Substitutions in a nanobody designed against a putative restriction endonuclease domain-containing protein

The target was a putative restriction endonuclease domain-containing protein from Steroidobacteraceae, possibly a single domain of it.

Target sequence: MATNAIDVKKYSPYRFSIEQYYRMAEVGLLAPDARTELIEGEICDMPPIGSRHAATVSWMHRQLLKAVGDRALVFEQSPLRLSRHSEPQPDLMLLRPRRDHYSEAHPTARDALLVIEVCDSSWLYDREVKMPLYAAYGVREAWLVDIGVKTLNCFGAPHGGAFVEQTSMQIPGSLAVPSLDVHVNLARLFSFADYSVS

Starting nanobody, numbered sequentially: QVQLVESGGGLVQAGGSLRLSCVVSGSTEEYNLYGWYRQAPGKQRELVAAIILDGLLWYVDSVKGRFTISKDNAKKTVYLQMNSLKPEDTADYFCNLASLDRSSLDVWGQGTQVTVSS

In silico complex, binder last:
């Protein structure tokens, strides 16, 4: 008698749609102050934001806004609707301009000129889950800022569910903003809050 | 039309137990959320426990480990077993059926009062 008592499909989690996700918030299944995102049908808790993470996002927001002006909208920690079952919240996004500032509906991958994630030394989730997610649903350009090892990682050319172009730099300088004819100065990305030195 | 009748409330001492019942009449085919809410005087109604979709269970943090929601499909009854009751659990408790797919389907019972004395 050869019976397999384990069936992997039997233990597969339910996959929530975006509509169900927002309905869950309406009925009280998500706490009002919960920080969550929907990734491939799973409701994922986002960790608390540390001060270095928040400062980096704030500093980059200012640099991006100065560089792009009216050529793009800069959104911070807001939903990006990638599919019926995925709506992550990138730390920063550059979006195509819209008069309504996306008040009628959240932006989609086609609206995103650039998506930016900021992480500390525990970057596996952003690198192994969110970057492939962005590539799979047609986000053209994504940056991953690793605060812990002080690298800026630029991802592009999505193909076959992955970004096939990757550039890593420890001393970012003046970088071209994707799809716009402007540059952003990121030379101080890892030193803007530096209080060391004799 | 779906109707809900709650029972099992009452006065109980702190540390005690109560079991609430919600008898469901009518067709439930369009519902995938079975919930218990509570409302204390002067407060907003809050979701306490729910059974969603294919039997996923949810509890608000203040009742985890003390309350258990269940249903009996044969009796068409939803239960809330409330153990280790505290005075702050004093409220009107309401049974609710809803759909995570259609926001207009909510059905409520009239409620059953639970009073926990110290």
């Amino acid at each position: 008698m050869a019976t397999n008592a384990i069936d992997v499909k039997k233990y597969s989690p339910y996959r929530f749609s975006i509509e169900q996700y927002y309905r869950m918030a309406e009925v009280g299944l998500l706490a009002p102050d919960a920080r969550t995102e929907l990734i491939e049908g799973e409701i994922c808790d986002m960790p608390p934001i540390g001060s270095r993470h928040a400062a980096t996002v704030s500093w980059m927001h200012r640099q991006l806004l100065k560089a792009v002006g009216d050529r793009a909208l800069v959104f911070e920690q807001s939903p990006l609707r990638l599919s019926r079952h995925s709506e992550p919240q990138p730390d920063l996004m550059l979006l195509r301009p819209r008069r309504d500032h996306y008040s009628e509906a959240h932006p989609t991958a086609r609206d995103a000129l650039l998506v930016i994630e900021v992480c500390d030394s525990s970057w596996l989730y952003d690198r192994e889950v969110k970057m492939p997610l962005y590539a799979a649903y047609g986000v053209r350009e994504a940056w991953l800022v690793d605060i812990g090892v002080k690298t800026l990682n630029c991802f592009g050319a999505p193909h076959g569910g992955a970004f096939v172009e990757q550039t890593s730099m420890q001393i970012p300088g003046s970088l071209a903003v994707p799809s716009l004819d402007v540059h952003v100065n990121l030379a101080r990305l890892f030193s803007f809050a530096d209080y060391s030195v004799s | 039309q779906v109707q809900l009748v709650e029972s099992g409330g009452g006065l109980v001492q702190a540390g005690g137990s109560l079991r609430l019942s919600c008898v469901v009449s009518g067709s439930t085919e369009e519902y995938n959320l079975y919930g218990w809410y509570r409302q204390a005087p002067g407060k907003q109604r809050e979701l306490v426990a729910a059974i969603i979709l294919d039997g996923l269970l949810w509890y608000v943090d203040s009742v985890k480990g003390r309350f258990t929601i269940s249903k009996d499909n044969a009796k068409k009854t939803v239960y809330l077993q409330m153990n280790s009751l505290k005075p702050e659990d004093t409220a009107d408790y309401f049974c609710n059926l809803a759909s995570l797919d259609r926001s207009s389907l909510d059905v409520w019972g009239q409620g059953t009062q639970v009073t926990v004395s110290s």

All structures and effects on binding were predicted by computation rather than measured.

In trial 1, the L53N/S99N mutant looked like a step backward in predicted binding. L53 in CDR2 had packed against target Y14 and F16, whereas the polar N53 retained only Y14. In CDR3, N99 lacked the backbone hydrogen bond that S99 had made to target R23. Either loss may have outweighed the new packing of binder D101 on target Q20.

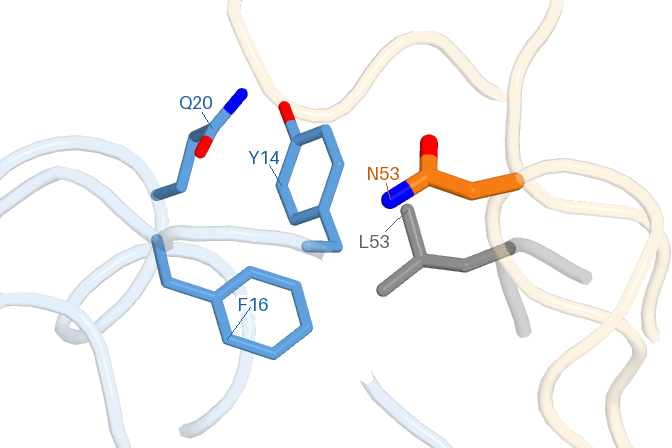
L53N near target Y14, F16 and Q20, with the old side chain gray, the new one orange and target residues blue. Throughout, dashed lines are the polar contacts of just the one model drawn; the text goes by what most predictions agree on, which may be fewer bonds.

For the L33I/S103A variant in trial 2, predicted affinity stayed about level. In CDR1, L33 had rested on target V27, while I33 only grazed V27 and L29. A103 in CDR3 packed on target R23 as serine had, suggesting that the hydroxyl was dispensable. Binder L100 exchanged target R23 for F16. The starting design remained the baseline.

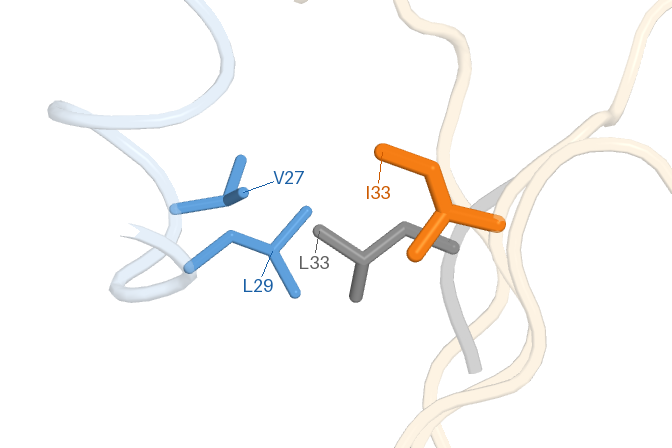
L33I near target V27 and L29.

In trial 3, the L100E/D106G variant showed greatly reduced predicted binding and could not be placed reliably. In CDR3, L100 had packed against target Q20, R23 and M24, and D106 had formed a salt bridge with R23. Putting a charge in a largely nonpolar niche and deleting an ion pair were both plausible causes.

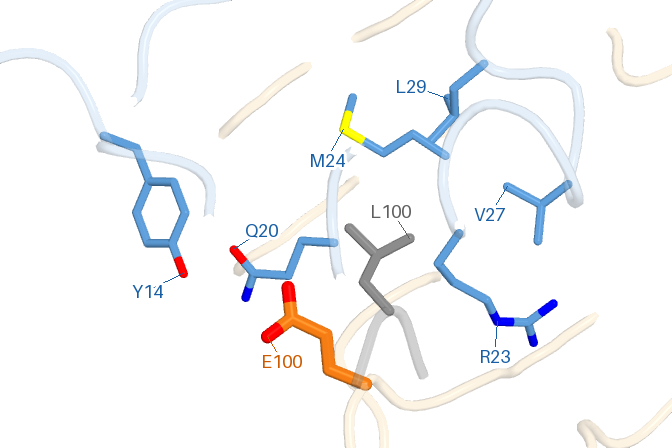
L100E overlaid on the earlier pose, with target Y14, Q20, R23, M24, V27 and L29.

The D101S/S103R mutant of trial 4 was expected to bind less avidly than the baseline. S101 lost the hydrogen bond from D101 to target Q20. R103 formed a salt bridge with target E26 but brought a positive charge close to R23, which probably offset that gain. Framework L47 also lost contact with target G28.

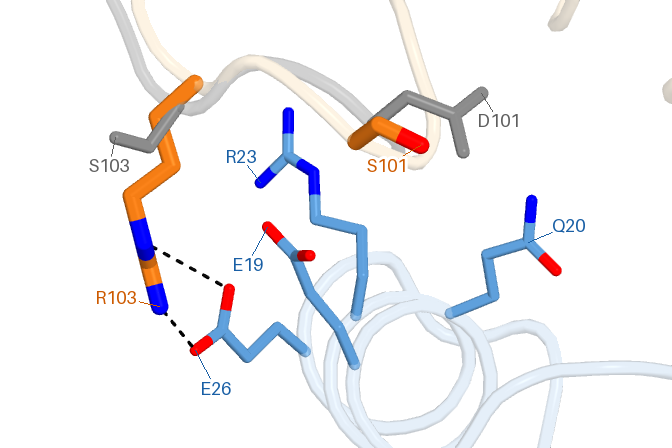
S103R and D101S near target E19, Q20, R23 and E26.

With L56Y/L100Y in trial 5, predicted binding deteriorated sharply, leaving no dependable pose. L56 in CDR2 had only brushed target F16, whereas L100 had been well seated against the target helix. Tyrosine may have fitted that site poorly, although the two substitutions could not be separated.

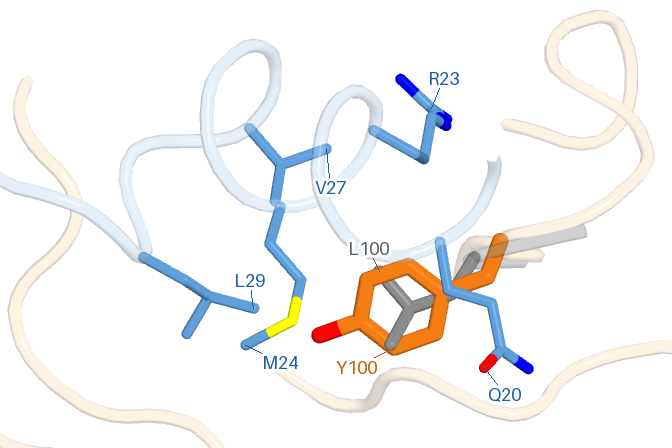
L100Y overlaid on the earlier pose, with target Q20, R23, M24, V27 and L29.

In trial 6, the L33K/L53Y mutant looked like a large step backward in the predictions, with its placement uncertain. The leucines had covered target V27 and the rings of Y14 and F16, respectively. A charge beside V27, or a hydroxyl among the rings, may have been costly to bury.

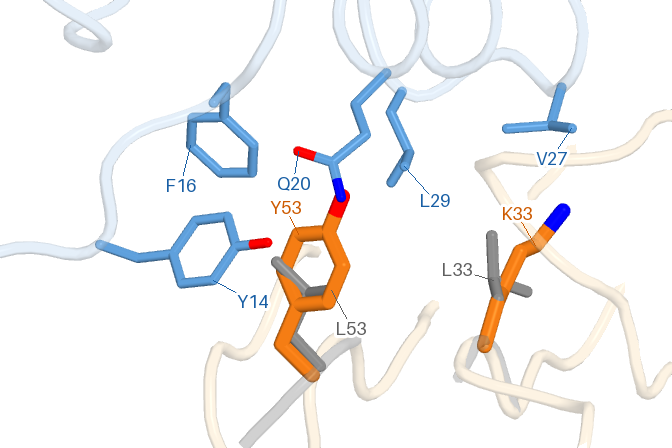
L33K and L53Y overlaid on the earlier pose, with target Y14, F16, Q20, V27 and L29.

For the L56V/D101T variant in trial 7, predicted affinity fell steeply. The pose shifted, V56 packed on target Y11, and binder L33 gained target L29 while L100 lost R23. Like serine before it, T101 failed to hydrogen bond with target Q20, suggesting that aspartate suited this position. These changes did not clearly explain the size of the drop.

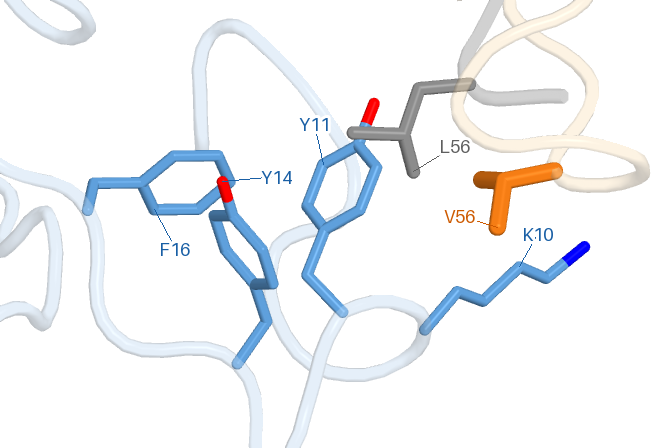
L56V near target K10, Y11, Y14 and F16.

In trial 8, the S99K/L100M variant showed much weaker modelled binding and no trustworthy pose. Lysine introduced a positive charge where S99 had bonded to target R23. Methionine kept position 100 hydrophobic, but its flexible, unbranched chain may not have reproduced the fit of leucine.

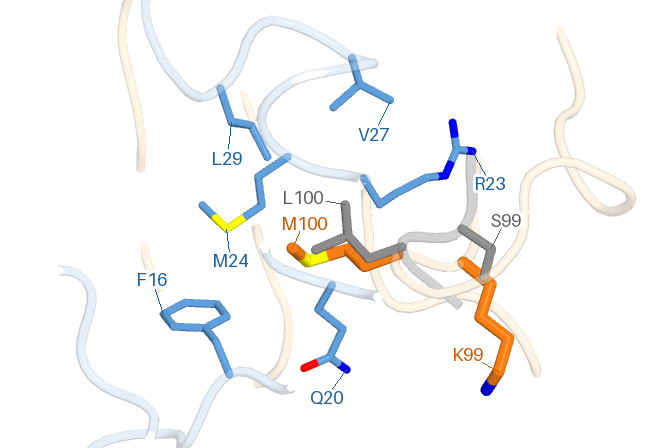
L100M and S99K with target F16, Q20, R23, M24, V27 and L29.

The I52L/L53F mutant of trial 9 was expected to bind about as well as the baseline. In CDR2, L52 packed on target L29 as isoleucine had, and F53 retained both Y14 and F16, although binder L33 lost target V27. This patch apparently accepted nonpolar side chains of different shapes. Neither substitution was kept.

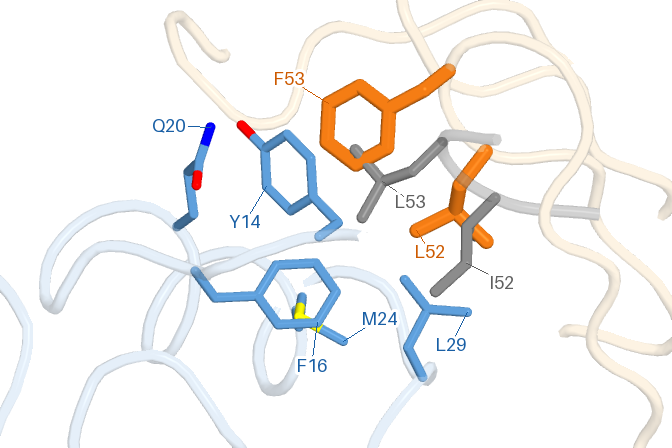
L53F and I52L near target Y14, F16, Q20, M24 and L29.

With A50W/R102W in trial 10, predicted binding deteriorated greatly. Both original residues had made little contact. W50 in CDR2 now packed on target L29, and W102 in CDR3 lay against target E19, Y22, R23 and E26, hydrogen bonding to E26. However, binder L33, D101 and S103 lost their respective interactions with target V27, Q20 and R23. The added bulk seemed to disrupt more than it supplied.

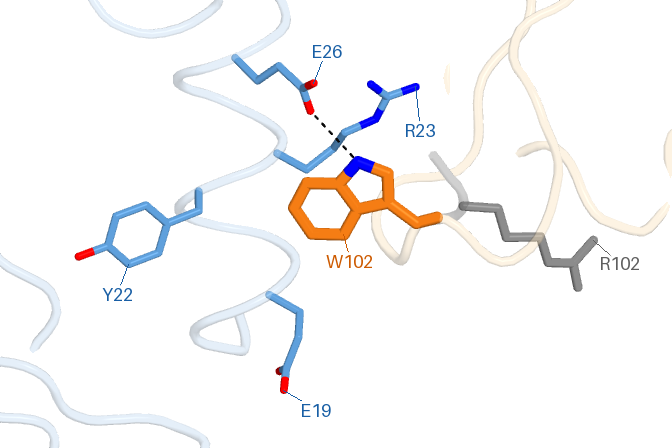
R102W near target E19, Y22, R23 and E26.

In trial 11, the L53I/L100E mutant looked like a major setback for predicted binding, with no reliable pose. Isoleucine preserved the nonpolar character of the residue facing target Y14 and F16. Glutamate in place of L100, shared with trial 3, was therefore the likelier cause.

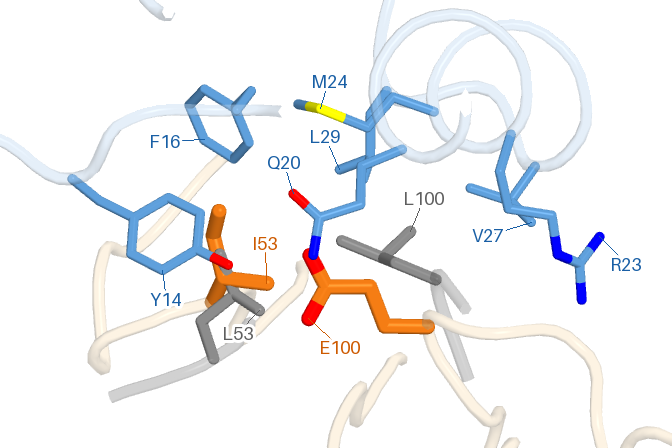
L100E and L53I overlaid on the earlier pose, with target Y14, F16, Q20, R23, M24, V27 and L29.

For the I52D/L100M variant in trial 12, predicted affinity dropped sharply and the binding mode was uncertain. Aspartate put a charge where I52 had packed on target L29, a poor chemical match. Because L100M had also appeared in trial 8, the effect could not be assigned to I52D alone.

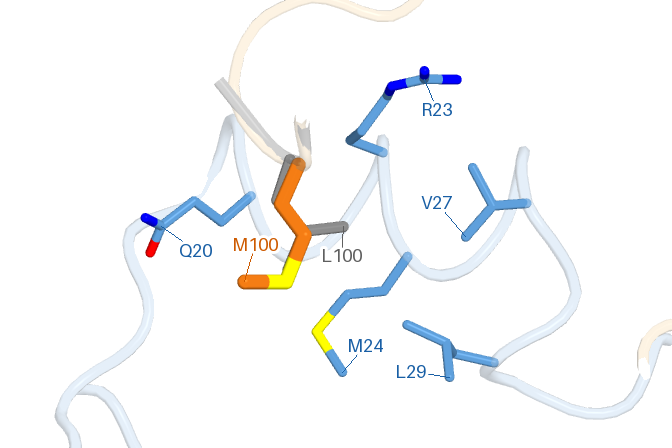
L100M overlaid on the earlier pose, with target Q20, R23, M24, V27 and L29.

In trial 13, the L33F/R102E variant showed improved predicted binding. F33 reached both target V27 and L29, where leucine had covered only V27. E102, like the arginine it replaced, scarcely touched target R23, but the charge reversal may have eased repulsion. Either substitution could have contributed, and both entered the new baseline.

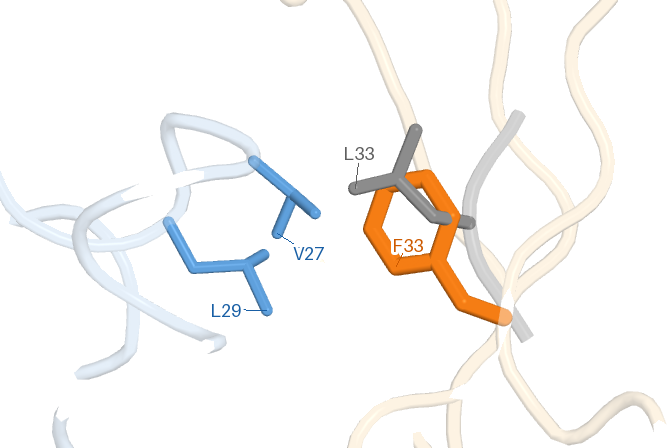
L33F near target V27 and L29.

The L56G/S99N mutant of trial 14 was expected to bind far less avidly than this baseline and yielded no convincing pose. Glycine removed a side chain that now packed on target S12, and may have loosened CDR2. Asparagine again replaced S99, whose hydrogen bond to target R23 it had failed to preserve in trial 1.

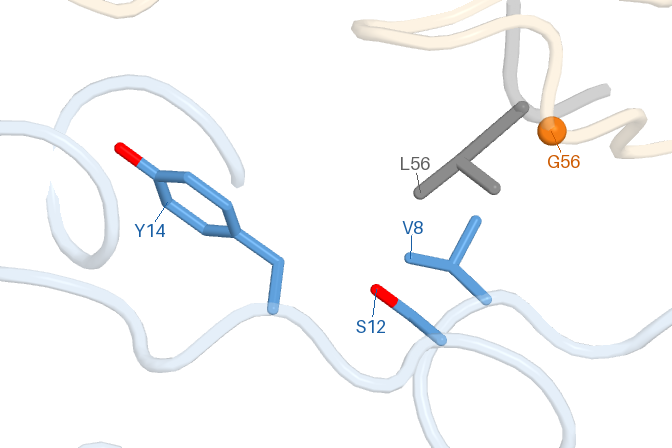
L56G with target V8, S12 and Y14.

With F33Y/L100T in trial 15, predicted binding deteriorated markedly, and the complex could not be modelled with confidence. Tyrosine added a hydroxyl to the ring lying on target V27 and L29. Threonine was shorter and more polar than L100 and probably covered target Q20, R23 and M24 less well.

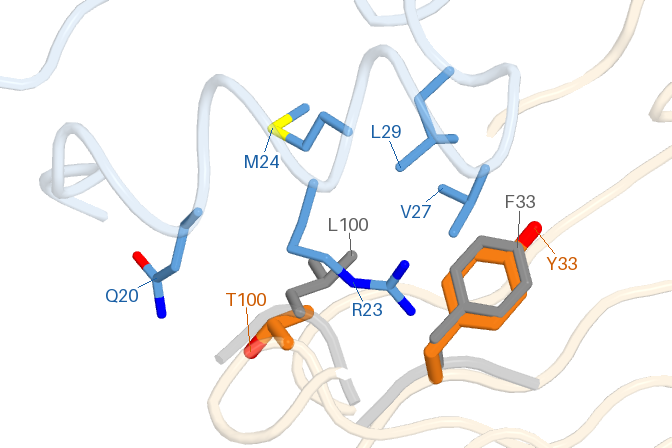
L100T and F33Y overlaid on the earlier pose, with target Q20, R23, M24, V27 and L29.

In trial 16, the L53I/L56I mutant looked like an improvement in predicted binding. The pose shifted, with I53 keeping target Y14 and giving up F16, which binder I52 took over. I56 traded packing on target S12 for glancing contact with S12, Y14 and F16. CDR2 may have settled more favorably, though the contacts offered no clear explanation. Both substitutions were carried forward, and the result further implicated L100E in trial 11.

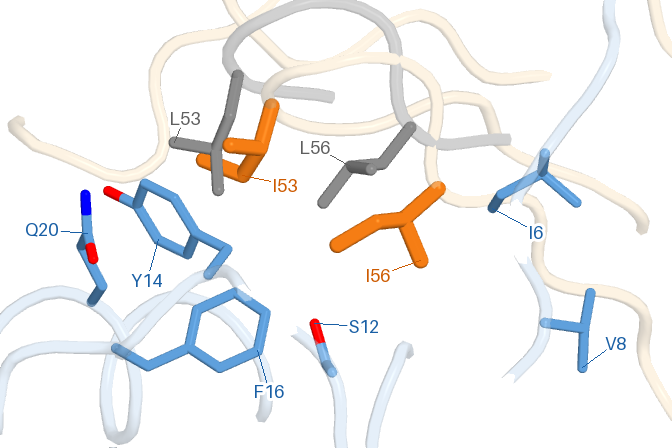
L53I and L56I near target I6, V8, S12, Y14, F16 and Q20.

For the F33L/I53F variant in trial 17, predicted affinity fell relative to the new baseline. L33 kept target V27 but lost L29, consistent with a benefit from the larger ring. F53 still packed on target Y14, but the pose moved and binder I52 lost target F16, so either substitution could have been responsible.

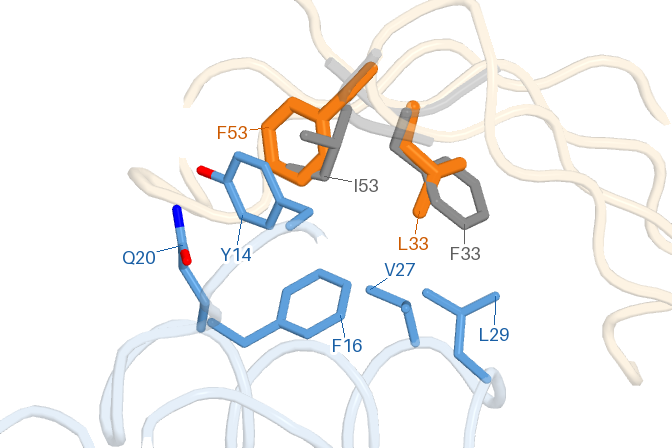
I53F and F33L near target Y14, F16, Q20, V27 and L29.

In trial 18, the I53A/D106W variant showed reduced predicted binding. A53 still contacted target Y14, while W106 replaced the salt bridge to target R23 with packing on R23 and V27. In the shifted pose, binder I56 and D101 gained packing on target Y14 and Q20, respectively. These gains apparently did not compensate for the lost ion pair, the smaller residue at 53, or both.

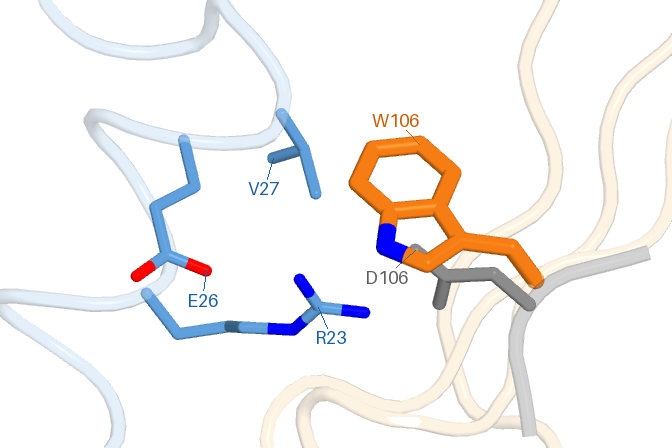
D106W near target R23, E26 and V27.

The best design overall was that of trial 16, carrying L33F, L53I, L56I and R102E. It was predicted to bind better than the starting nanobody, with a confidently modelled interface in which the E102 backbone also hydrogen bonded to target R23.

Final sequence: QVQLVESGGGLVQAGGSLRLSCVVSGSTEEYNFYGWYRQAPGKQRELVAAIIIDGILWYVDSVKGRFTISKDNAKKTVYLQMNSLKPEDTADYFCNLASLDESSLDVWGQGTQVTVSS

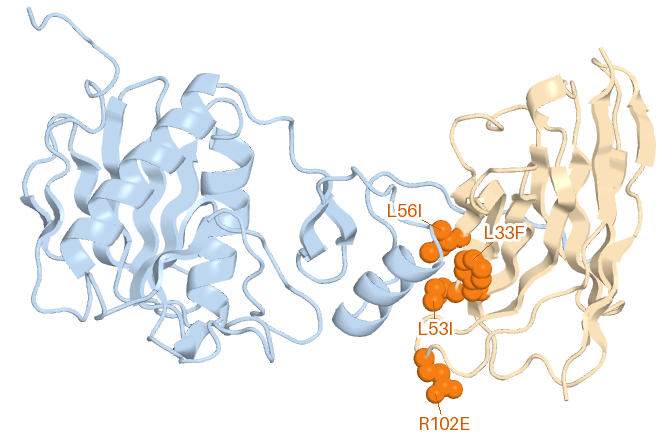
The final complex, with the target pale blue, the binder pale orange and side chains differing from the start as orange spheres.

Overall, the predictions favored nonpolar coverage of target V27 and L29 by binder F33, L47, I52 and W58, with Y37 and W58 hydrogen bonding to the target backbone. Near target Y14 and F16, they favored isoleucines at binder positions 52, 53 and 56. Along the target helix, they favored L100 against Q20, R23 and M24, D101 bonded to Q20, and a small S99 and acidic D106 engaging R23, with E102 nearby.

Because substitutions came in pairs, individual effects remained inferences. The predictions argued most consistently against replacing L100, since every variant that did so lost a reliable pose. They also disfavored charged or polar residues at binder positions 33, 52 and 53, added positive charge near target R23, paired tryptophans at 50 and 102, and loss of either aspartate at 101 or 106.